Nanobody substitutions against an acyl carrier protein

The target is an acyl carrier protein from Bacillota: MITDVVKGIIAEVIGHGDPNEVSTSMDFEDDLQMDEDDLVEVLEALEAEYDIDLVNLDYSQFKKVKHLISYLKEIL

The starting nanobody, numbered sequentially like the target rather than by an antibody scheme, is: QVQLVESGGGLVRTGGSLRLSCAASGSTSRIKFWKWYRQAPGLQREWIATINSSGRTFYASSVEGRFTGSRENEETVYLYLNNLEPEDTAVYYCEVRLRGSYVTYWGQGTQVTVSS

Backbone model:
């Protein structure tokens, strides 16, 4: 559920049409080639989806997709 | 604020090749990525390829290895269709997304027909 939402948003931000190609073990920068603006866009979409505050965190803690998913599972 | 025109479709035999073009006008410097979709009669639109502004490409598994996308410039992308089969028959569309927006723009489509 959360995993599928996160994969869908990441795929949309980078323009990949198949969310299943986004692996939770992927690094945002090295594997997905996302810059800070891309990551912020993902976080903003998640804020809208779940009505939470993410962009004010130290999001440098989210190096991999699974780190973001684990955080979301803890607070949701 | 972006208009798109697809072209290059036509009738080809199985095994043939085509080059599709998507030409954009308007706020083209703001384009984040270009997507190619296709729609066969009675089916839903199927995503087939994306070209981002840096030239990186993604492909659906149904076309990977046969189709190649490339970006010519800020206004034009191509989709090279190789080893075409009758199941590739569809109207092919391009779509763009602008940076900082979730609004997308679509063209009118170009018909590709592959005969056996």
């Amino acid at each position: 559920m959360i995993t599928d939402v996160v994969k869908g948003i990441i795929a949309e931000v980078i323009g990949h049409g198949d969310p299943n190609e986004v692996s939770t073990s992927m690094d945002f920068e090295d594997d997905l080639q996302m810059d800070e603006d891309d990551l912020v866009e993902v976080l903003e979409a998640l804020e809208a989806e779940y009505d939470i505050d993410l962009v004010n965190l130290d999001y440098s803690q989210f190096k991999k997709v699974k780190h973001l998913i684990s955080y979301l599972k803890e607070i949701l | 604020q972006v208009q798109l025109v697809e072209s290059g479709g036509g009738l080809v035999r199985t095994g043939g090749s085509l080059r599709l073009s998507c030409a954009a006008s308007g706020s083209t410097s703001r384009i984040k990525f270009w997507k190619w979709y296709r729609q066969a009669p009675g089916l839903q639109r199927e995503w087939i390829a994306t070209i981002n502004s840096s030239g990186r490409t993604f492909y659906a598994s149904s076309v990977e290895g046969r189709f190649t996308g490339s970006r010519e410039n800020e206004e034009t992308v191509y989709l090279y269709l190789n080893n075409l089969e009758p199941e590739d028959t569809a109207v092919y569309y391009c779509e763009v997304r602008l940076r900082g927006s979730y609004v997308t723009y679509w063209g009118q489509g170009t018909q590709v027909t592959v005969s056996s």

All structures and binding effects here are predicted by computation, not measured in a laboratory.

1. Problem: The starting nanobody, the current lead, receives R56K/G100R. Its Arg56, in CDR2, hydrogen-bonds to and rests against target Gln33, while Gly100, in CDR3, has no steady contact. Is this design predicted to bind more tightly or more loosely? Solution: More tightly, and it becomes the current lead. Lys56 stays against Gln33 without the hydrogen bond, and Arg100 forms a salt bridge with target Asp37. Adding a positive charge beside an acidic helix is a plausible explanation, although neither substitution is tested alone.

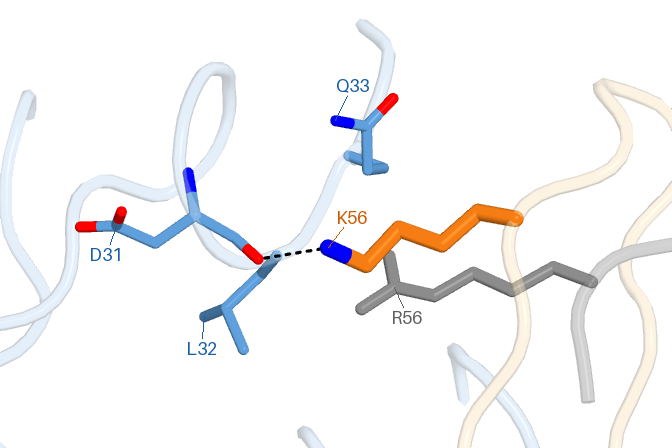
R56K is shown near target Asp31, Leu32 and Gln33, with the old side chain gray, the new one orange and the target's residues blue. Throughout, dashed lines are the polar contacts of just the one model drawn; a bond that most other predictions lack is treated as absent in the text.

2. Problem: In the current lead, CDR3 Arg97 forms a salt bridge with target Glu41. For someone deciding whether to order R97Y, is it expected to bind better or worse? Solution: Worse; predicted binding drops, and the current lead stays. The design cannot be placed on the target with confidence. Tyrosine has no positive charge to offer Glu41, which probably accounts for the loss.

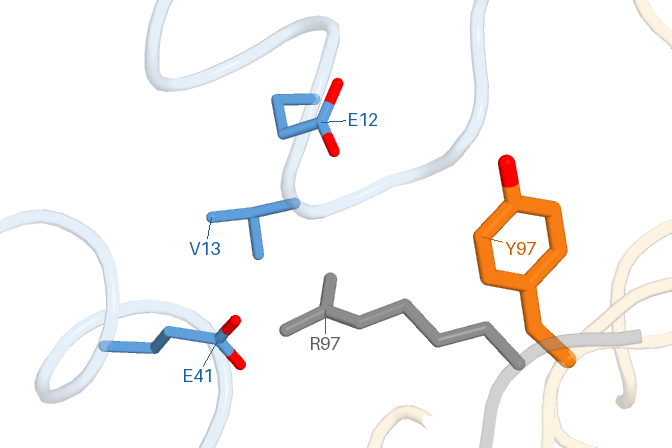
R97Y is shown with target Glu12, Val13 and Glu41.

3. Problem: K56T/F58Y alters CDR2, where Lys56 lies against target Gln33 and Phe58 against target Ile14 and His16. Does it impair predicted binding? Solution: No; modelled binding is about the same, and neither substitution is carried forward. Thr56 hydrogen-bonds to Gln33, and Tyr58 keeps the partners of phenylalanine. The aromatic ring survives, and one modest contact with Gln33 seems simply to replace another.

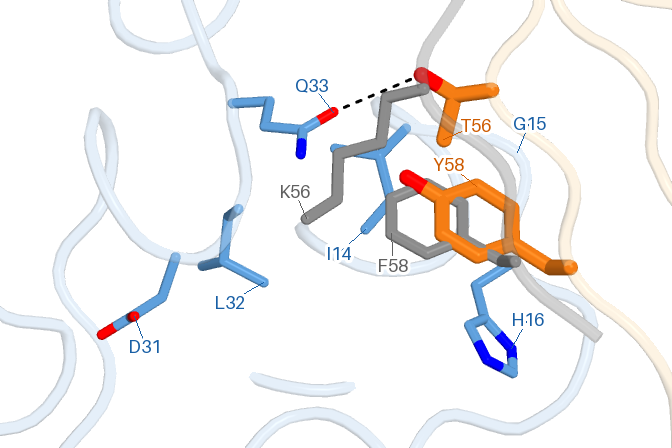
K56T/F58Y is shown with target Ile14, Gly15, His16 and Asp31 to Gln33.

4. Problem: K56T alone shortens the binder side chain that rests on target Gln33. Should it be prioritized when choosing which binders to make? Solution: There is no particular reason to, since predicted binding is essentially unchanged, and the current lead stays. This time Thr56 only grazes Gln33. Its hydrogen bond in the previous design therefore looks unreliable, and the lysine contact appears to be worth little.

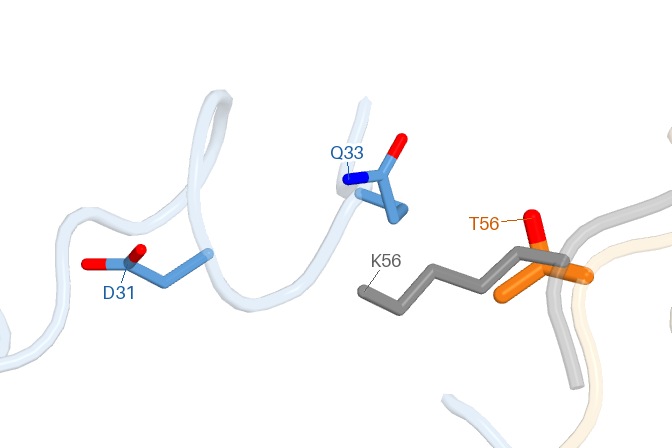
K56T is shown with target Asp31 and Gln33.

5. Problem: Binder Lys35, in CDR1, and Thr50, in CDR2, both sit against target Gly15, and Thr50 also hydrogen-bonds to its backbone. Should K35N/T50Y be avoided? Solution: Yes; computed binding drops, and the pair is discarded. No dependable binding arrangement emerges. Glycine lets a partner approach the backbone closely, so a bulky tyrosine may crowd a spot that suits threonine. Shortening Lys35 and removing its charge could matter too.

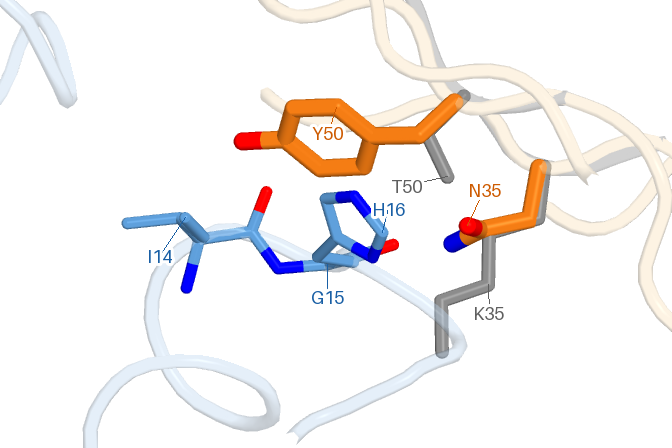
K35N/T50Y is laid onto the earlier design's pose, beside target Ile14, Gly15 and His16.

6. Problem: W34Y/T104P replaces binder Trp34 in CDR1 and Thr104 in CDR3, neither of which touches the target consistently. How would you describe its predicted impact on binding? Solution: Negligible, most likely, so the current lead is kept. The new residues also stay clear of the target. Elsewhere, binder Arg97 gains a salt bridge with target Glu12, but this brings no evident benefit.

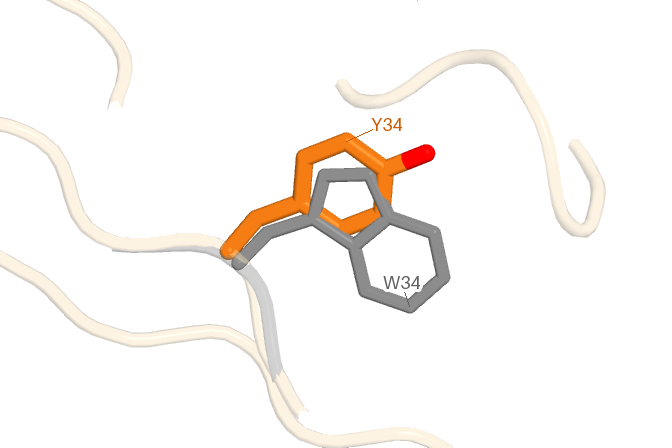
W34Y is shown, with no target residue close enough to be drawn.

7. Problem: F58Y alone adds a hydroxyl to the binder ring that lies against target Ile14 and His16. Relative to the current lead, is the design a tighter or a looser binder? Solution: Neither; predicted affinity roughly matches, and Phe58 stays. Tyr58 meets the same target residues. In this setting the ring apparently supplies the contact, and the hydroxyl adds little.

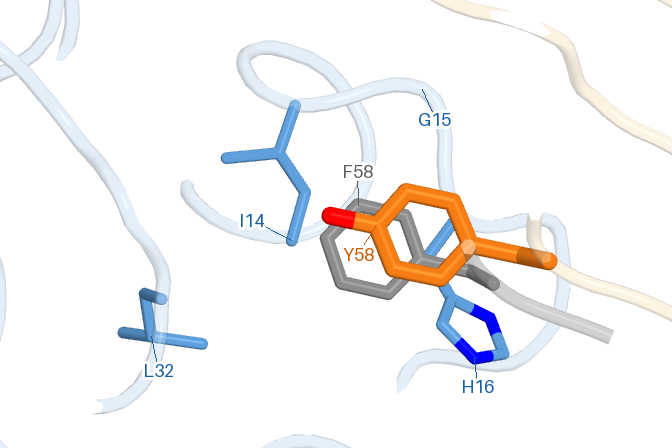
F58Y is shown with target Ile14, Gly15, His16 and Leu32.

8. Problem: S54M/F58Y changes CDR2 Ser54, which just brushes target Gln33, along with Phe58, which touches target Ile14 and His16. If you were weighing an order, would you expect better or worse binding? Solution: Neither; the prediction is about the same, and the current lead remains. Met54 finds no steady partner, while Tyr58 preserves the ring's contacts. Position 54 seems too peripheral for a longer hydrophobic side chain to help.

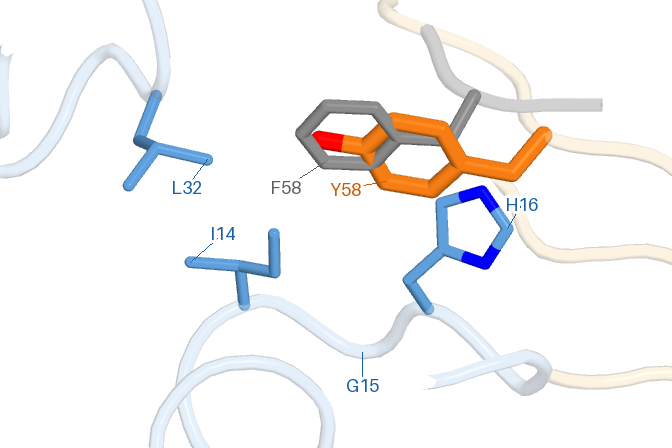
F58Y, from the S54M/F58Y design, is shown with target Ile14, Gly15, His16 and Leu32.

9. Problem: Binder Phe58 covers target Ile14 and His16, and binder Arg97 pairs with target Glu41. Does F58V/R97Q impair binding? Solution: Yes, predicted binding is impaired, and the design is set aside. Its position on the target is uncertain. Valine offers less surface than an aromatic ring, and glutamine cannot form a salt bridge. Either could be responsible, though the charge loss echoes R97Y.

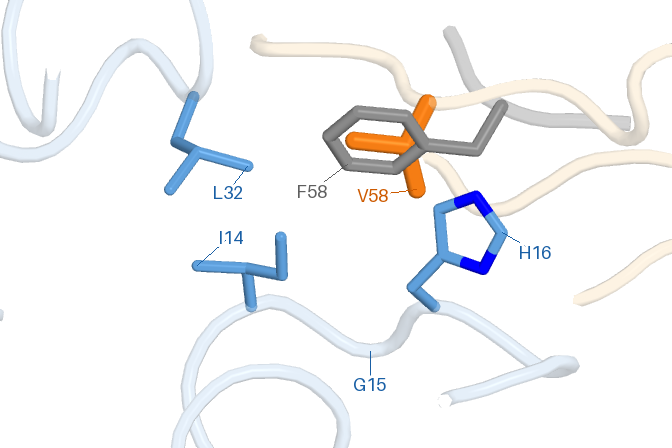
F58V is shown with target Ile14, Gly15, His16 and Leu32.

10. Problem: Binder Asn52, in CDR2, makes no lasting contact with the target. Should N52R be prioritized? Solution: Yes; predicted binding rises, and this becomes the current lead. Arg52 lies against target Ile14, hydrogen-bonds to its backbone and forms a salt bridge with target Asp38. As the only substitution, it earns the credit, probably because arginine spans a gap that asparagine cannot and brings a positive charge to an acidic surface.

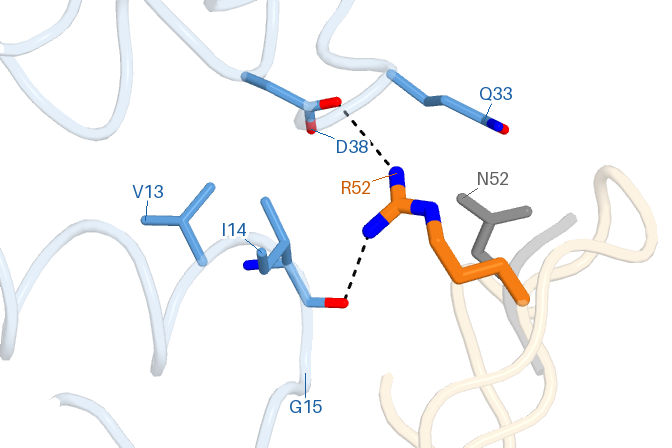
N52R is shown with target Val13, Ile14, Gly15, Gln33 and Asp38.

11. Problem: Binder Arg52 engages target Ile14 and Asp38, while binder Arg97 now hydrogen-bonds to the backbone of target Glu12 and pairs with Glu41. Should R52M/R97K be avoided? Solution: Yes; predicted binding falls sharply, and both arginines stay. The modelling yields no trustworthy complex. Methionine keeps length but loses charge and hydrogen-bond donors, whereas lysine keeps charge but lacks arginine's broad guanidinium group. Both changes may contribute, and their shares are unknown.

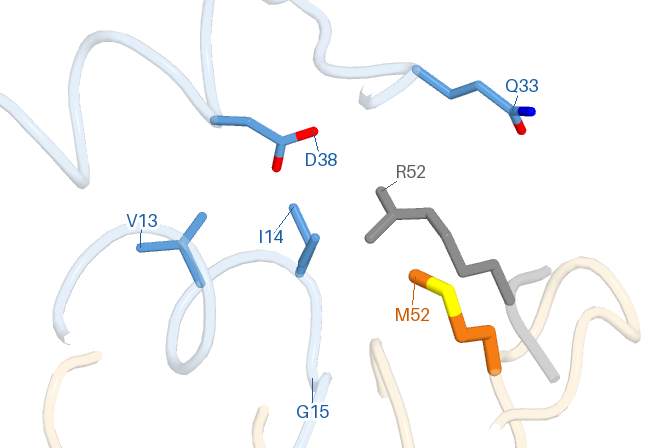
R52M is shown with target Val13, Ile14, Gly15, Gln33 and Asp38.

12. Problem: K56R/F58Y restores the starting arginine in place of binder Lys56, which touches target Gln33, and replaces Phe58, which touches target Ile14 and His16. What is its expected impact on binding? Solution: Positive, most likely, and it becomes the current lead. Arg56 stays against Gln33, Tyr58 extends its contact to target Gly15, and binder Arg52 loses its hydrogen bond to the Ile14 backbone. F58Y was neutral before Arg52 arrived, so the gain may come from Arg56 or from how these CDR2 residues fit together.

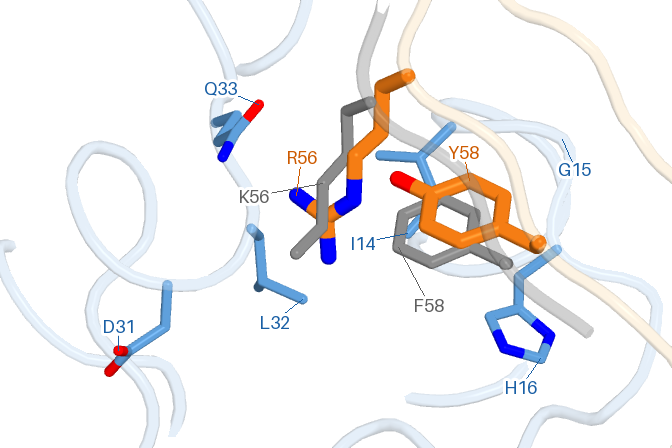
K56R/F58Y is shown with target Ile14, Gly15, His16 and Asp31 to Gln33.

13. Problem: CDR1 Phe33 rests on target Ile14 and Gly15, and CDR2 Thr50 touches Gly15 and hydrogen-bonds to its backbone. Is F33G/T50V predicted to be a tighter or a looser binder than the current lead? Solution: Much looser, and it is dropped. No reliable docked arrangement is found. Glycine removes the whole aromatic side chain, while valine keeps threonine's shape without its hydroxyl. Together they probably strip away much of the hold around Gly15.

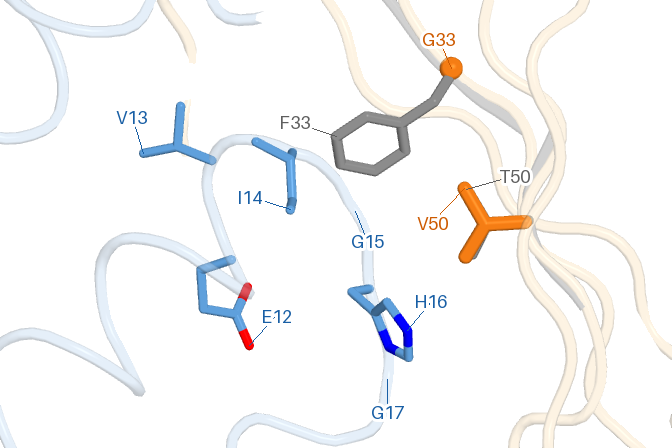
F33G/T50V is laid onto the earlier design's pose, beside target Glu12 through Gly17.

14. Problem: In the current lead, Arg52 touches target Ile14, hydrogen-bonds to the backbone of Leu32 and Gln33, and pairs with Asp38. Binder Arg100 pairs with target Asp37. Before you order R52H/R100V, would you expect it to bind better or worse? Solution: Worse; modelled binding drops, and the current lead holds. His52 scarcely reaches Ile14, and Val100 has no steady partner. Shorter, largely uncharged side chains give up the salt bridges at both positions, which is the likely cost.

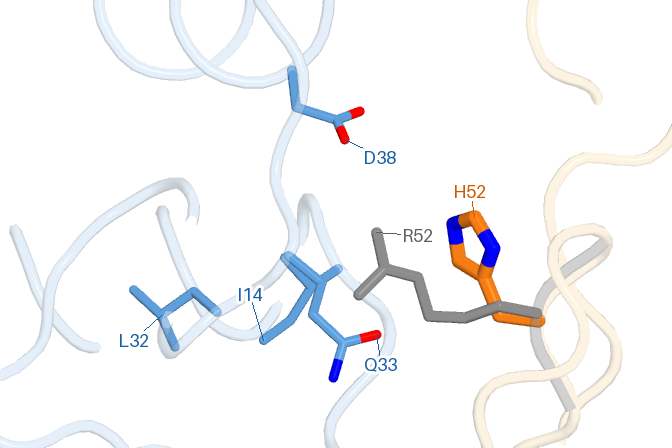
R52H is shown with target Ile14, Leu32, Gln33 and Asp38.

15. Problem: Binder Tyr58 contacts target Ile14, Gly15 and His16, and binder Arg100 forms its salt bridge with target Asp37. Does Y58F/R100K impair binding? Solution: Yes, in the prediction it does, and neither substitution is kept. Phe58 retains Ile14 and His16 but loses Gly15, Lys100 only skims Asp37, and binder Arg52 loses its hydrogen bond to the target Leu32 backbone. Charge alone seems insufficient to hold Asp37, although the missing tyrosine hydroxyl could also explain the drop.

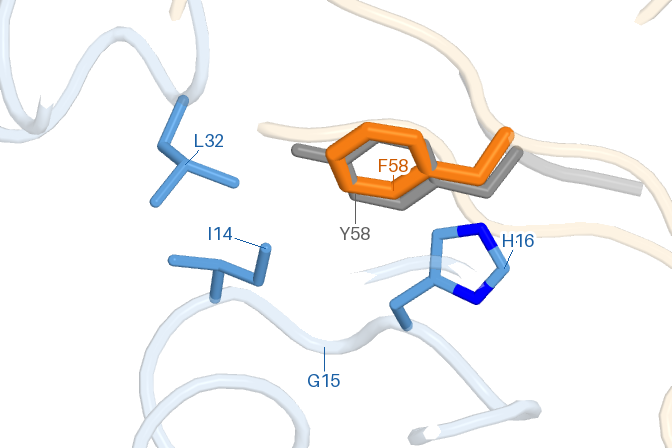
Y58F is shown with target Ile14, Gly15, His16 and Leu32.

16. Problem: Binder Phe33 lies against target Ile14 and Gly15, while CDR3 Tyr102, which touched target Glu41 at the start, now has no steady contact. Should F33W/Y102S be prioritized? Solution: Yes; computed binding rises, giving a new current lead. Trp33 keeps the ring's contacts and adds hydrogen bonding to the backbone of target Glu12 and Val13, while Ser102 stays off the target. Binder Arg97 gains a salt bridge with Glu12, and Arg100 settles against Asp37 and hydrogen-bonds through its backbone to Glu41. Tryptophan's ring NH plausibly helps, but the smaller Ser102 may also let CDR3 fit better.

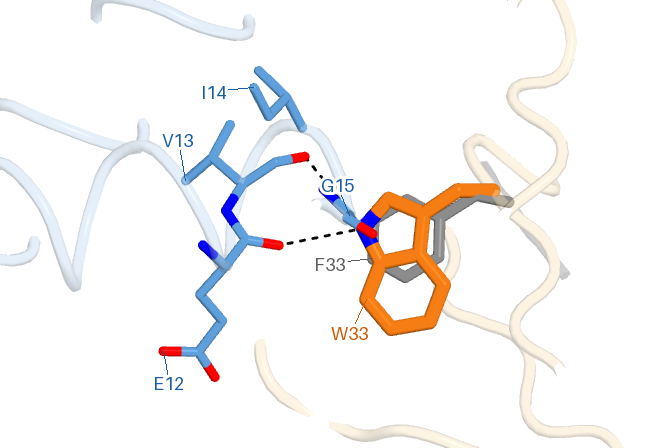
F33W is shown with target Glu12, Val13, Ile14 and Gly15.

17. Problem: CDR1 Lys32 touches target Val13, hydrogen-bonds to its backbone and forms salt bridges with Asp38 and Glu41. Binder Tyr58 covers target Ile14, Gly15 and His16. Should K32N/Y58S be avoided? Solution: Yes; predicted binding drops steeply, and the current lead stands. Asn32 keeps only the backbone hydrogen bond, and Ser58 loses steady contact. Binder Trp33 also loses its bond to Val13, while framework Trp47 slips off His16 and Arg100 no longer lies snugly on Asp37. Binder Arg97 gains contact with Glu12, and Arg99 touches Asp37 and pairs with Asp38, but these evidently cannot offset removing a charge and a ring together.

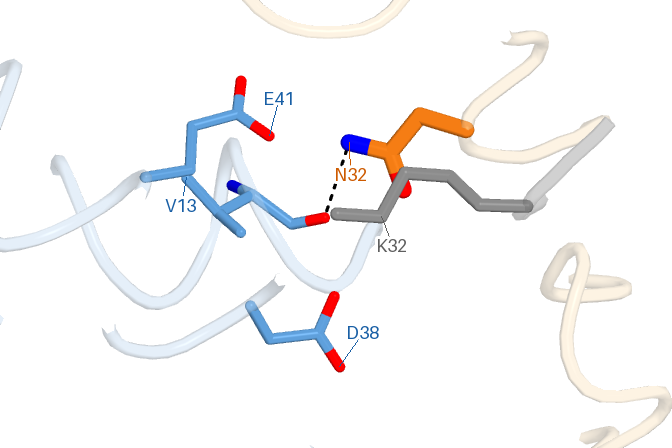
K32N is shown with target Val13, Asp38 and Glu41.

The best design overall is design 16, which differs from the start by F33W/N52R/F58Y/G100R/Y102S. It has a confidently modelled interface and is predicted to bind far better than the starting nanobody.

Its sequence is: QVQLVESGGGLVRTGGSLRLSCAASGSTSRIKWWKWYRQAPGLQREWIATIRSSGRTYYASSVEGRFTGSRENEETVYLYLNNLEPEDTAVYYCEVRLRRSSVTYWGQGTQVTVSS

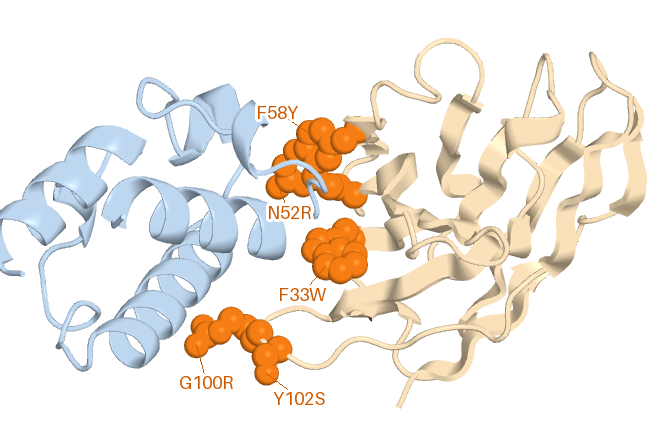
The whole final complex is shown with the target pale blue, the binder pale orange and the side chains that differ from the start as orange spheres.

For the target's acidic helices, the predictions favor long, positively charged side chains. Binder Lys32 pairs with Asp38 and Glu41, Arg97 with Glu12 and Glu41, and Arg100 with Asp37 and Glu44. Arginine is also favored at binder position 52, where it ends up against target Ile14 and Gln33, bonding to the Leu32 and Gln33 backbone.

Along the target stretch from Glu12 to Gly17, the predictions favor aromatic rings and backbone hydrogen bonds, supplied by binder Trp33, Trp47, Tyr58 and the small, polar Thr50, with Lys35 alongside. Binder positions 34, 54, 56, 102 and 104 appear more tolerant.

The predictions argue against removing the charges at binder positions 32, 52, 97 and 100, swapping lysine for arginine at 97 or 100, shrinking the rings at 33 and 58, or replacing Thr50. Most of these warnings rest on paired substitutions, and only N52R and R97Y tie a predicted gain or loss to a single position.